Target, a YCII-related domain-containing protein from Alphaproteobacteria: MHYALLIHEPEAESYPDGESGQAWLDILAAHTAYGQEMGAAGVFVGGAGLKRTDAATTVRVTPQGRTVHDGPYAETREQLGGLYMIDVPDLDAAIEWAKKLPIARTGSIEIRPMLPPPPQG
Starting minibinder, the first baseline: SMQNYLDFLFQLGQSVDAEKAVKVVMKALEKQKGKSEDPAQIAQIERMLEALRERAERLRRAAQ

Predicted starting complex, target first:
């Protein structure tokens, strides 16, 4: 079963010196070890880290048309910073992986079952 | 999905201070290698470390 682990952190509080500060380097080391554990267990499907919200662009679609805005979908304290996609037997296994997921200070890991992958040709 | 996993670790190593990020990823991979008894996992880590050494060398030259 495929699950997305969606990582939300408060950017300024978690990484006060940005993407070259010590907090960022520490979390990078932790995620490297975590990702290697997933790979060794055969559960890793994919993942990505995202740049901070000052690099985000949002296109809003309404019945009246489309508008383009600088910034994230919503101005919230926690922001989406990355994701893992994993293949595990069930939600309980996904929860156990989420409990081990490195977080720099505070944050939330949202676990979402994924739609089945398309059939391979 | 070995290629997807390598791509993910490569993306994790990207930052505004690329040289520091590469060194941090390399150190974490060396630690994982030391803990592993699986020859396939060790071989994969060694390939990733080789690619990262080349990247670190290019970044060091660029800083000259």
């Amino acid at each position: 079963m495929h699950y997305a682990l969606l990582i939300h952190e408060p950017e300024a509080e978690s990484y006060p010196d940005g993407e070259s500060g010590q907090a960022w380097l520490d979390i990078l080391a932790a995620h490297t070890a975590y990702g290697q554990e997933m790979g060794a267990a055969g559960v890793f499907v994919g993942g990505a880290g995202l740049k901070r919200t000052d690099a985000a662009t949002t296109v809003r679609v309404t019945p009246q048309g489309r508008t383009v805005h600088d910034g994230p979908y919503a101005e919230t304290r926690e922001q989406l910073g990355g994701l893992y996609m994993i293949d595990v037997p069930d939600l309980d296994a996904a929860i156990e992986w989420a409990k081990k997921l490195p977080i720099a200070r505070t944050g939330s890991i949202e676990i979402r079952p994924m739609l089945p992958p398309p059939p391979q040709g | 999905s070995m290629q997807n996993y390598l791509d993910f670790l490569f993306q994790l190593g990207q930052s505004v201070d690329a040289e520091k990020a590469v060194k941090v990823v390399m150190k974490a991979l060396e630690k994982q290698k030391g803990k592993s008894e699986d020859p396939a996992q060790i071989a994969q880590i060694e390939r990733m470390l080789e690619a990262l050494r080349e990247r670190a060398e290019r970044l060091r030259r660029a800083a000259q």
Everything reported here, structures and binding effects alike, is computed rather than measured, and real binding may differ.

The first candidate carries L12H + L29R. It is predicted to bind worse than the baseline, which stays as it is. In the baseline, L12 on the binder's helix 1 lightly meets target residues L28 and H31, while L29 on helix 2 rests against target T32. With both substitutions in place, the prediction settles on no placement for the new side chains. Putting a positive charge and a polar ring where two oily side chains sat probably weakens the fit, though the pair cannot be separated.

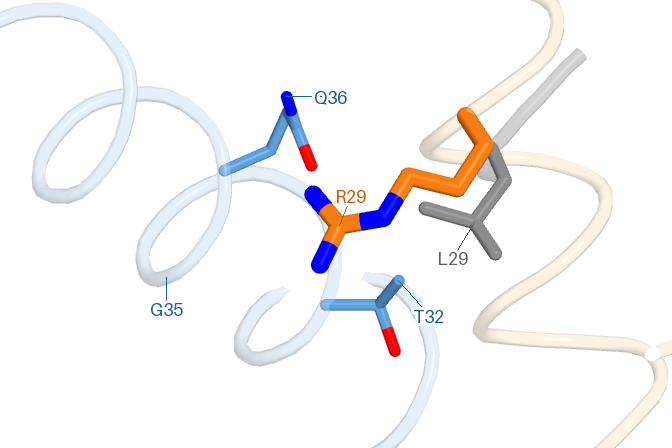
L29R, laid onto the earlier design's pose, near target residues T32, G35 and Q36; the old side chain is gray, the new one orange and the target blue. Only one of the repeated predictions is pictured each time, with dashes for its possible hydrogen bonds; some don't hold up in repeat predictions, and the text doesn't count them.

Next comes F8Q + V16E. Predicted affinity is lower, so neither substitution is kept. F8, on helix 1, lies against target F44, G47, A48 and Y84. V16, in the loop between helices 1 and 2, only grazes target E19 and S20. Neither replacement is placed with any certainty. Glutamine is polar and has no ring, so it is probably a poor stand-in for phenylalanine beside F44 and Y84; how much V16E adds is unknown.

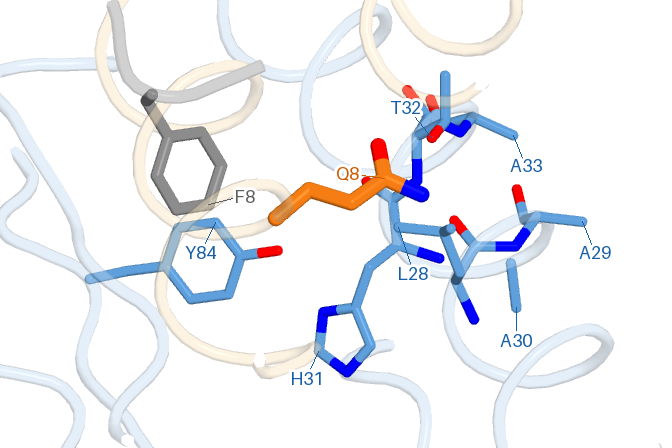
F8Q, laid onto the earlier design's pose, with target residues L28, A29, A30, H31, T32, A33 and Y84.

This candidate has Q14E + S15G, neighbors in the loop after helix 1. Together they are predicted to bind better, and both carry forward into a new baseline. Before, Q14 brushes target W24, and S15 sits against target E19 and W24. Afterwards E14 turns up near target K51, and G15 keeps only a light touch on E19. The binder's Y5 also loses its hydrogen bond to the backbone of G35, and F8 loses F44. The gain therefore comes despite fewer contacts, which don't explain it; attraction between E14 and the positive K51 may contribute.

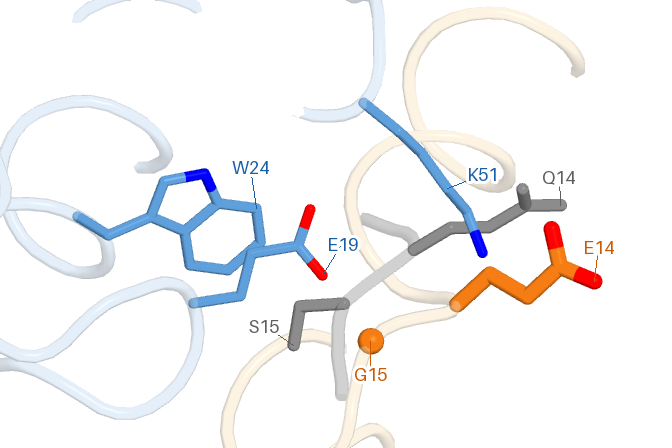
S15G and Q14E, with target residues E19, W24 and K51.

On the new baseline, Y5Q + Q11N changes two helix 1 positions. Predicted affinity is about the same, and the baseline stands. Y5 had been lying against target G35 and F44, with a hydrogen bond to the backbone of T32. Q5 keeps F44 and bonds to the backbone of G35 instead. Q11 had only skimmed target A48 and G49, and N11 has no lasting contact. One polar side chain replacing another's hydrogen bond may be why so little changes.

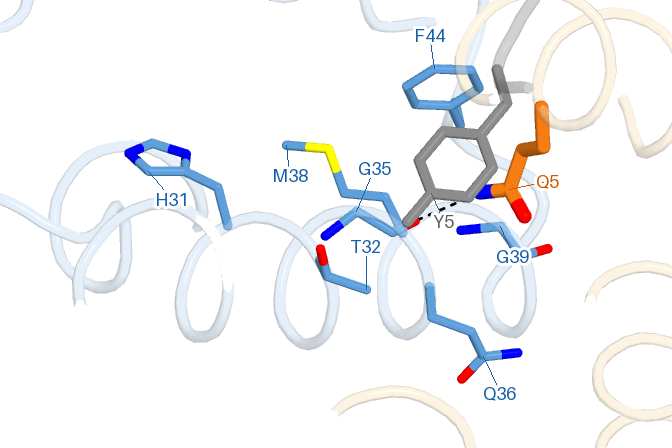
Y5Q, with target residues H31, T32, G35, Q36, M38, G39 and F44.

L12K + L29I is tried next. The pair is predicted to bind worse and is dropped. In this baseline L12 nestles against target W24, L28 and G49, and L29 reaches target T32 and Q36. Neither new side chain gets a trustworthy position. Lysine's charge is probably unwelcome beside the oily W24 and L28. L29I is a much milder change, but its own effect can't be read from this pair.

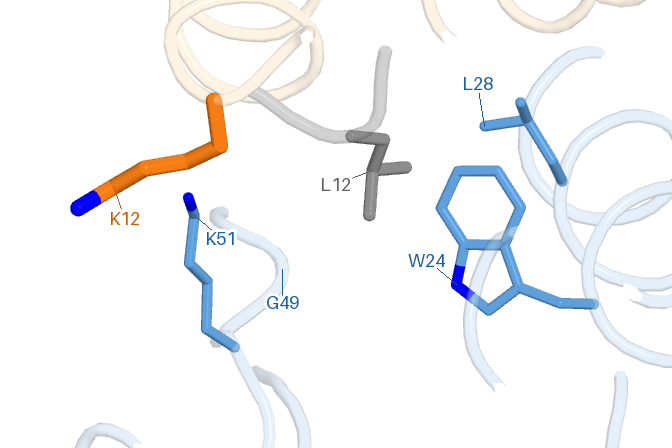
L12K, laid onto the earlier design's pose, with target residues W24, L28, G49 and K51.

E14D stands alone in this candidate. It leaves predicted affinity essentially unchanged, and E14 is retained. The shorter aspartate no longer meets target K51 in any steady way, and the binder's L12 loses its contact with target L28. The negative charge remains, however, and the contact given up at K51 was faint to begin with, which may be why the cost is so small.

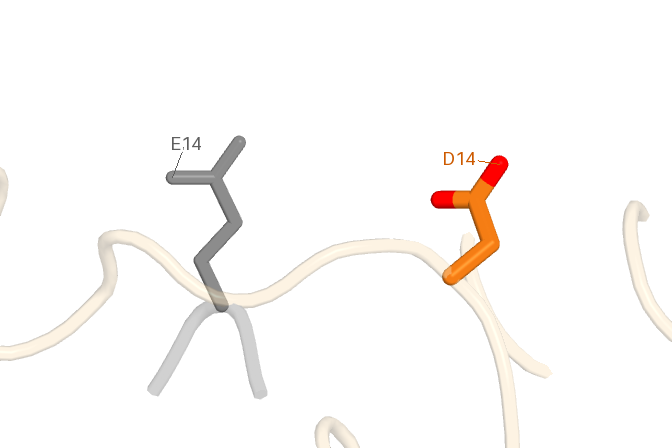
E14D, with the old binder laid onto the new pose; no target residue is close enough to be drawn.

The following candidate combines F8M on helix 1 with V24I on helix 2. Predicted affinity falls, and the baseline is unchanged. F8 covers target G47, A48 and Y84; V24 fits against target L25, L28 and A29. Once both are replaced, no dependable arrangement emerges for either. Methionine is oily but not aromatic, so the loss of the ring facing Y84 is a likely factor. V24I adds only a little bulk, and its share is unknown.

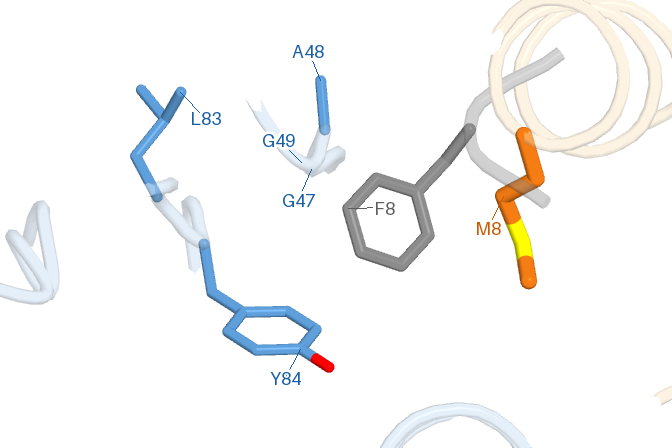
F8M, with target residues G47, A48, G49, L83 and Y84.

I45R is a single substitution on helix 3. It is predicted to bind much worse, and I45 stays. In the baseline I45 rests on target Q36, the only target residue it clearly meets. The arginine has no reliable placement. Losing one contact hardly accounts for so large a drop; the likelier cause is a charged side chain taking the place of an oily one.

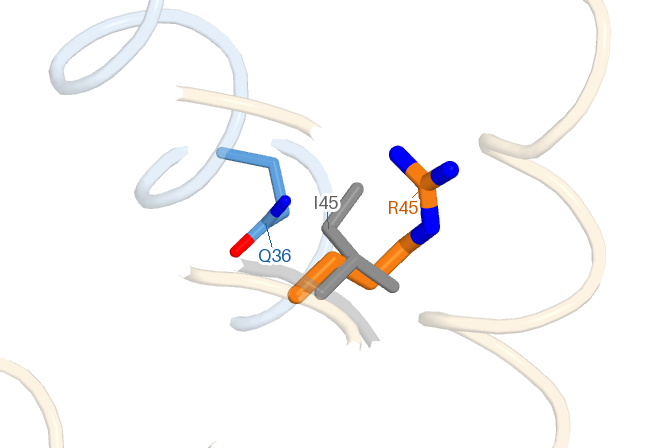
I45R, with target residue Q36.

N4H + V24W pairs a change near the start of helix 1 with one on helix 2. The predicted loss is large, and neither is carried forward. N4 only skims target V45, whereas V24 sits snugly among target L25, L28 and A29. Neither histidine nor tryptophan settles into a believable position. Tryptophan is far larger than valine and may not fit in that space, although N4H can't be ruled out as a contributor.

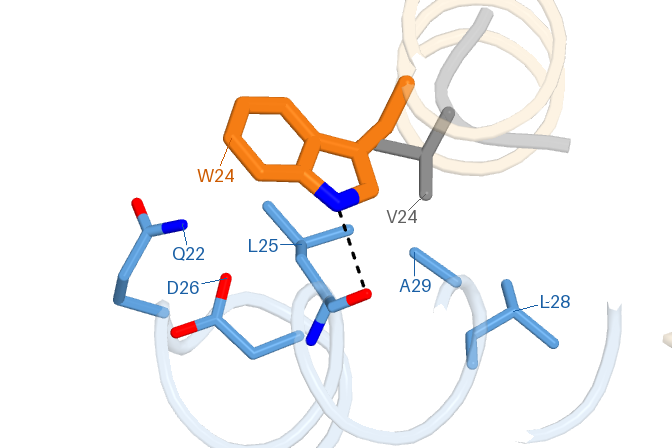
V24W, with target residues Q22, L25, D26, L28 and A29.

Here the candidate is S1V + F8I. It is predicted to bind far worse than the baseline, which holds. S1, in the loose start of the chain, makes slight contact with target F44. F8 lies over target G47, A48 and Y84. Neither new residue is positioned with confidence. Isoleucine is as oily as phenylalanine but lacks the flat ring, and that is the probable problem, with S1V an unresolved partner.

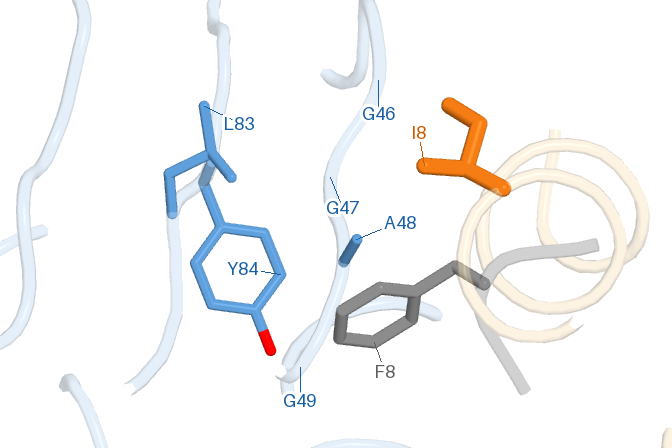
F8I, with target residues G46, G47, A48, G49, L83 and Y84.

L12M + A28P touches helix 1 and helix 2 together. Predicted affinity is lower, so L12 and A28 both remain. L12 contacts target W24, L28 and G49, and A28 sits close to target A29 and T32. The modified interface can't be placed reliably. Proline tends to break or kink a helix, so A28P is a natural suspect, but nothing here separates it from the exchange of leucine for the more flexible methionine.

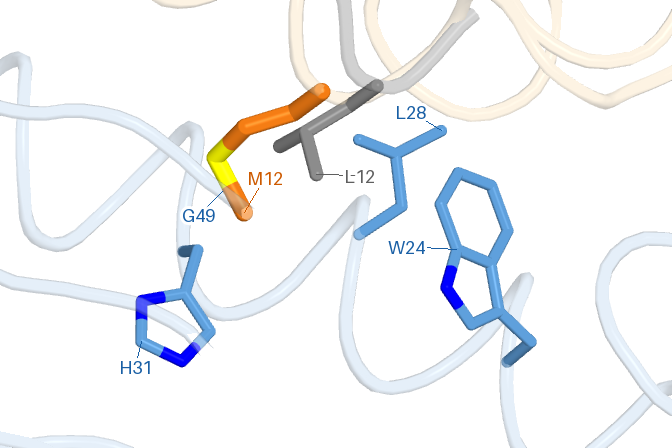
L12M, with target residues W24, L28, H31 and G49.

Y5R + E14Q replaces one residue on helix 1 and one in the following loop. The pair is predicted to bind worse, and the baseline keeps Y5 and E14. Y5 touches target G35 and F44 and hydrogen-bonds to the backbone of T32; E14 makes only slight contact with target K51. Neither replacement has a clear location. Arginine brings a charge that is costlier to bury than a neutral side chain, a possible reason for the drop. E14Q also removes the negative charge near K51, so the blame stays shared.

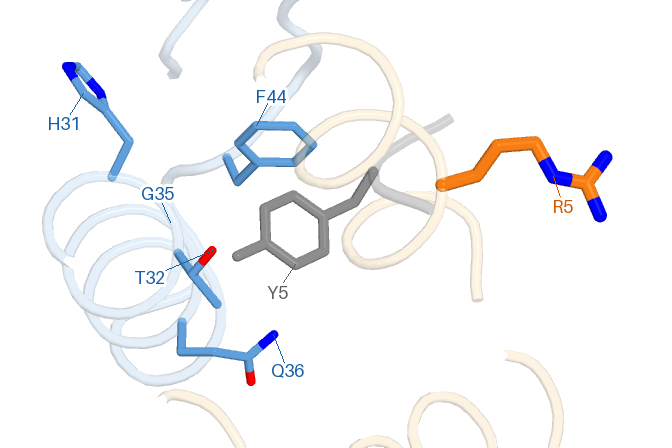
Y5R, laid onto the earlier design's pose, with target residues H31, T32, G35, Q36 and F44.

A21G + V24F alters two positions on helix 2. Predicted affinity is much lower, and both substitutions are discarded. A21 lies against target W24, and V24 against target L25, L28 and A29. The prediction gives no firm position for either new residue. Phenylalanine is probably too bulky for valine's place, while glycine both gives up a side chain and loosens a helix, so either could be responsible.

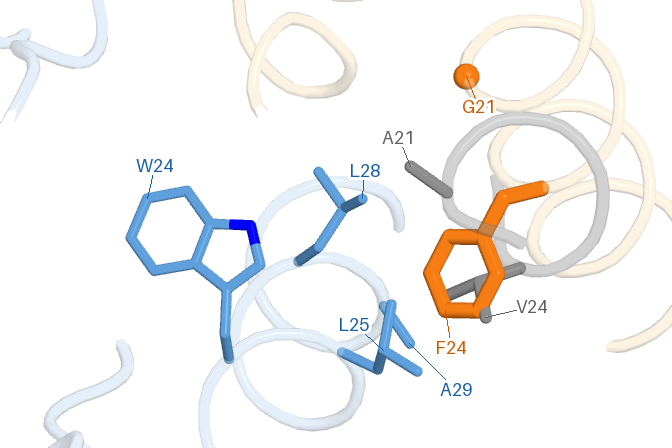
V24F and A21G, with target residues W24, L25, L28 and A29.

A28M is tested alone. It is predicted to bind worse, and alanine is kept. This time the new side chain is placed clearly: M28 still meets target A29 and T32, as A28 did, and it reaches A33 as well. More contact without a better prediction suggests crowding, with the longer methionine perhaps pushing against a surface that alanine suits.

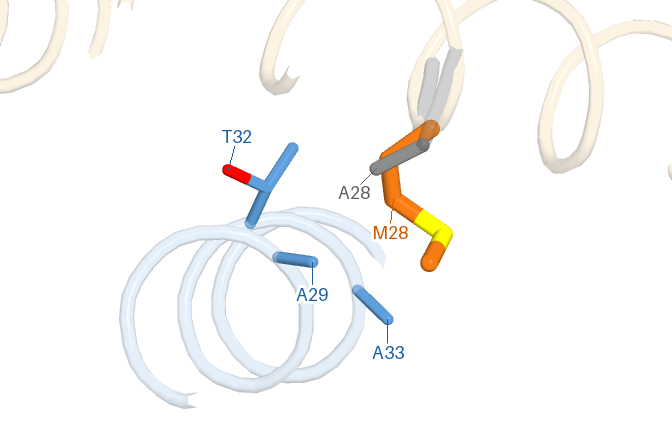
A28M, with target residues A29, T32 and A33.

Y5M + V25I joins a helix 1 substitution to one on helix 2. Predicted affinity is much higher, and both enter the baseline. M5 gives up the hydrogen bond to the backbone of T32 but stays against target G35 and F44. I25 holds target L28, as V25 did, and adds T32. Elsewhere, F8 regains F44, Q11 gains a hydrogen bond to the backbone of G49, and L12 moves from L28 to H31, while V24 loses L25. Two flexible or larger oily side chains may simply fill the surface better; which one matters more is not known.

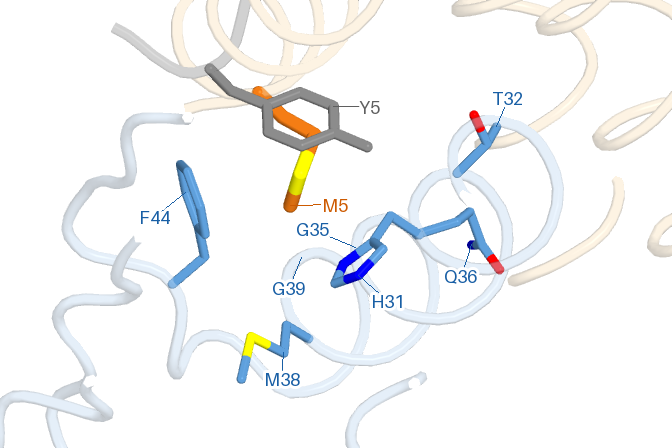
Y5M, with target residues H31, T32, G35, Q36, M38, G39 and F44.

Now the single substitution A21L, on helix 2. The candidate is predicted to bind better and becomes the baseline. A21 had only grazed target L28; L21 presses firmly against it. The binder's L12 also returns to L28, though it leaves H31, and I25 loses both L28 and T32. The larger oily side chain probably fills space beside L28 that alanine left open, enough to outweigh what I25 gives up.

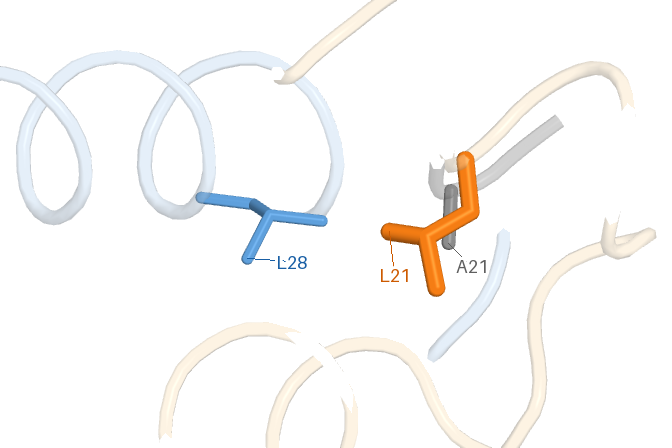
A21L, with target residue L28.

F8L isolates the helix 1 phenylalanine. The predicted loss is large, and F8 stays. In the baseline its ring lies against target F44, G47, A48 and Y84; the leucine has no dependable position. Since leucine is also oily, greasiness alone seems not to be enough, and the aromatic ring is the likely missing piece.

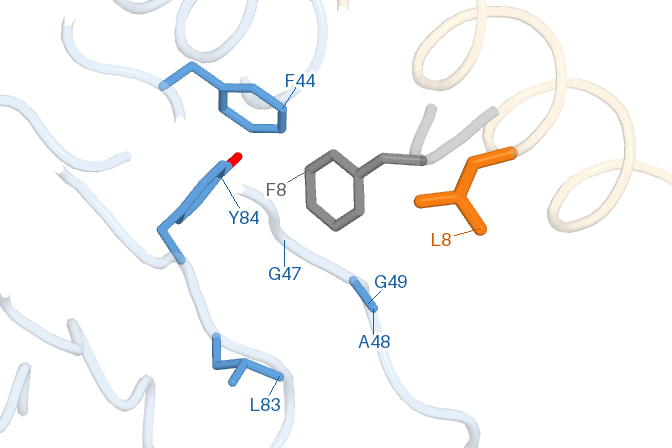
F8L, with target residues F44, G47, A48, G49, L83 and Y84.

Q11G + K20R puts one change on helix 1 and one on helix 2. It is predicted to bind worse, leaving the baseline as it was. Q11 rests on target G49 and hydrogen-bonds to its backbone; G11, with no side chain to do either, keeps no steady contact. R20 still lies against target L25, just as K20 does, and E14 gains a salt bridge with target K51. The loss at Q11 is the more visible cost, though K20R is not cleared of blame.

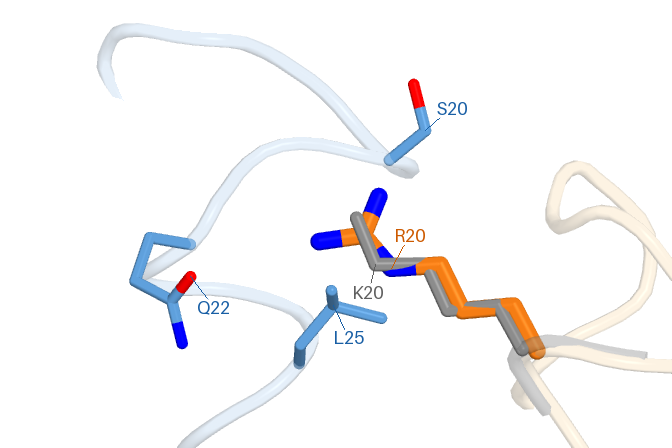
K20R, with target residues S20, Q22 and L25.

L12Y + Q41H reaches from helix 1 to helix 3. Predicted affinity drops sharply, and neither substitution is adopted. L12 sits against target L28, and its backbone hydrogen-bonds to W24. Q41 both touches and hydrogen-bonds to target Q36. Neither replacement can be located with confidence. Tyrosine is bulkier than leucine and may not fit beside L28, but losing glutamine's bond to Q36 could matter too.

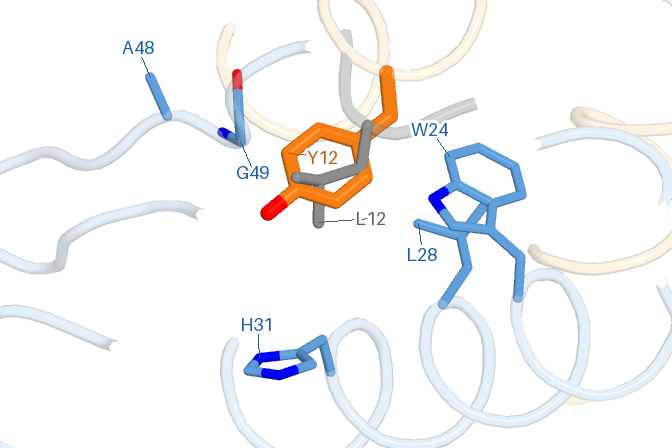
L12Y, with target residues W24, L28, H31, A48 and G49.

The best design is therefore the standing baseline, with Q14E + S15G, Y5M + V25I and A21L. It is predicted to bind much better than the starting design: SMQNMLDFLFQLGEGVDAEKLVKVIMKALEKQKGKSEDPAQIAQIERMLEALRERAERLRRAAQ

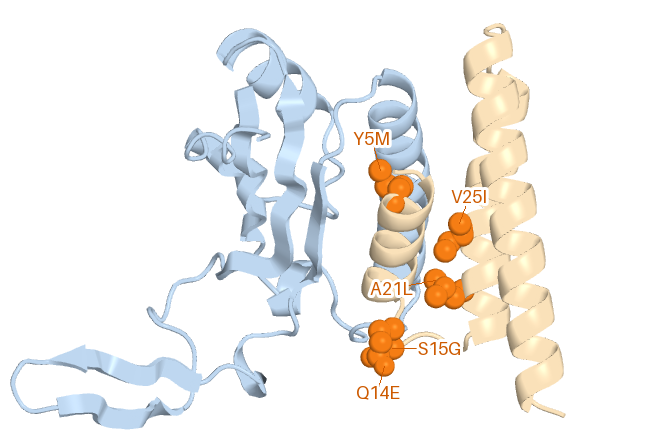
The whole final complex, target pale blue and binder pale orange, with the side chains that differ from the start shown as orange spheres.

For this target, the predictions favor a binder whose helices 1 and 2 offer well-sized oily side chains, with helix 3 adding polar contacts. The clearest need is an aromatic ring at position 8, against target F44, G47, A48 and Y84: every replacement scores lower, and leucine does so alone. Position 21 favors leucine against target L28, while position 28 favors small alanine beside A29 and T32, where methionine alone is worse.

Other preferences are less certain because the changes came in pairs. Leucine at 12 and valine at 24 look best left alone, since every candidate altering them is predicted to be worse. Position 5 accepts methionine near G35 and F44, in company with isoleucine at 25; glutamine there is neutral and arginine unfavorable, each with a partner. Glutamate at 14 with glycine at 15 helps as a pair, and aspartate at 14 changes little.

Among polar positions, glutamine at 11 appears useful for its bond to the backbone of G49, and glutamine at 41 for its bond to Q36. On helix 3, position 45 favors an oily residue near Q36. What the predictions advise against is charge at 45, bulk at 28, and loss of the ring at 8; charge at 12 and larger residues at 24 also look risky.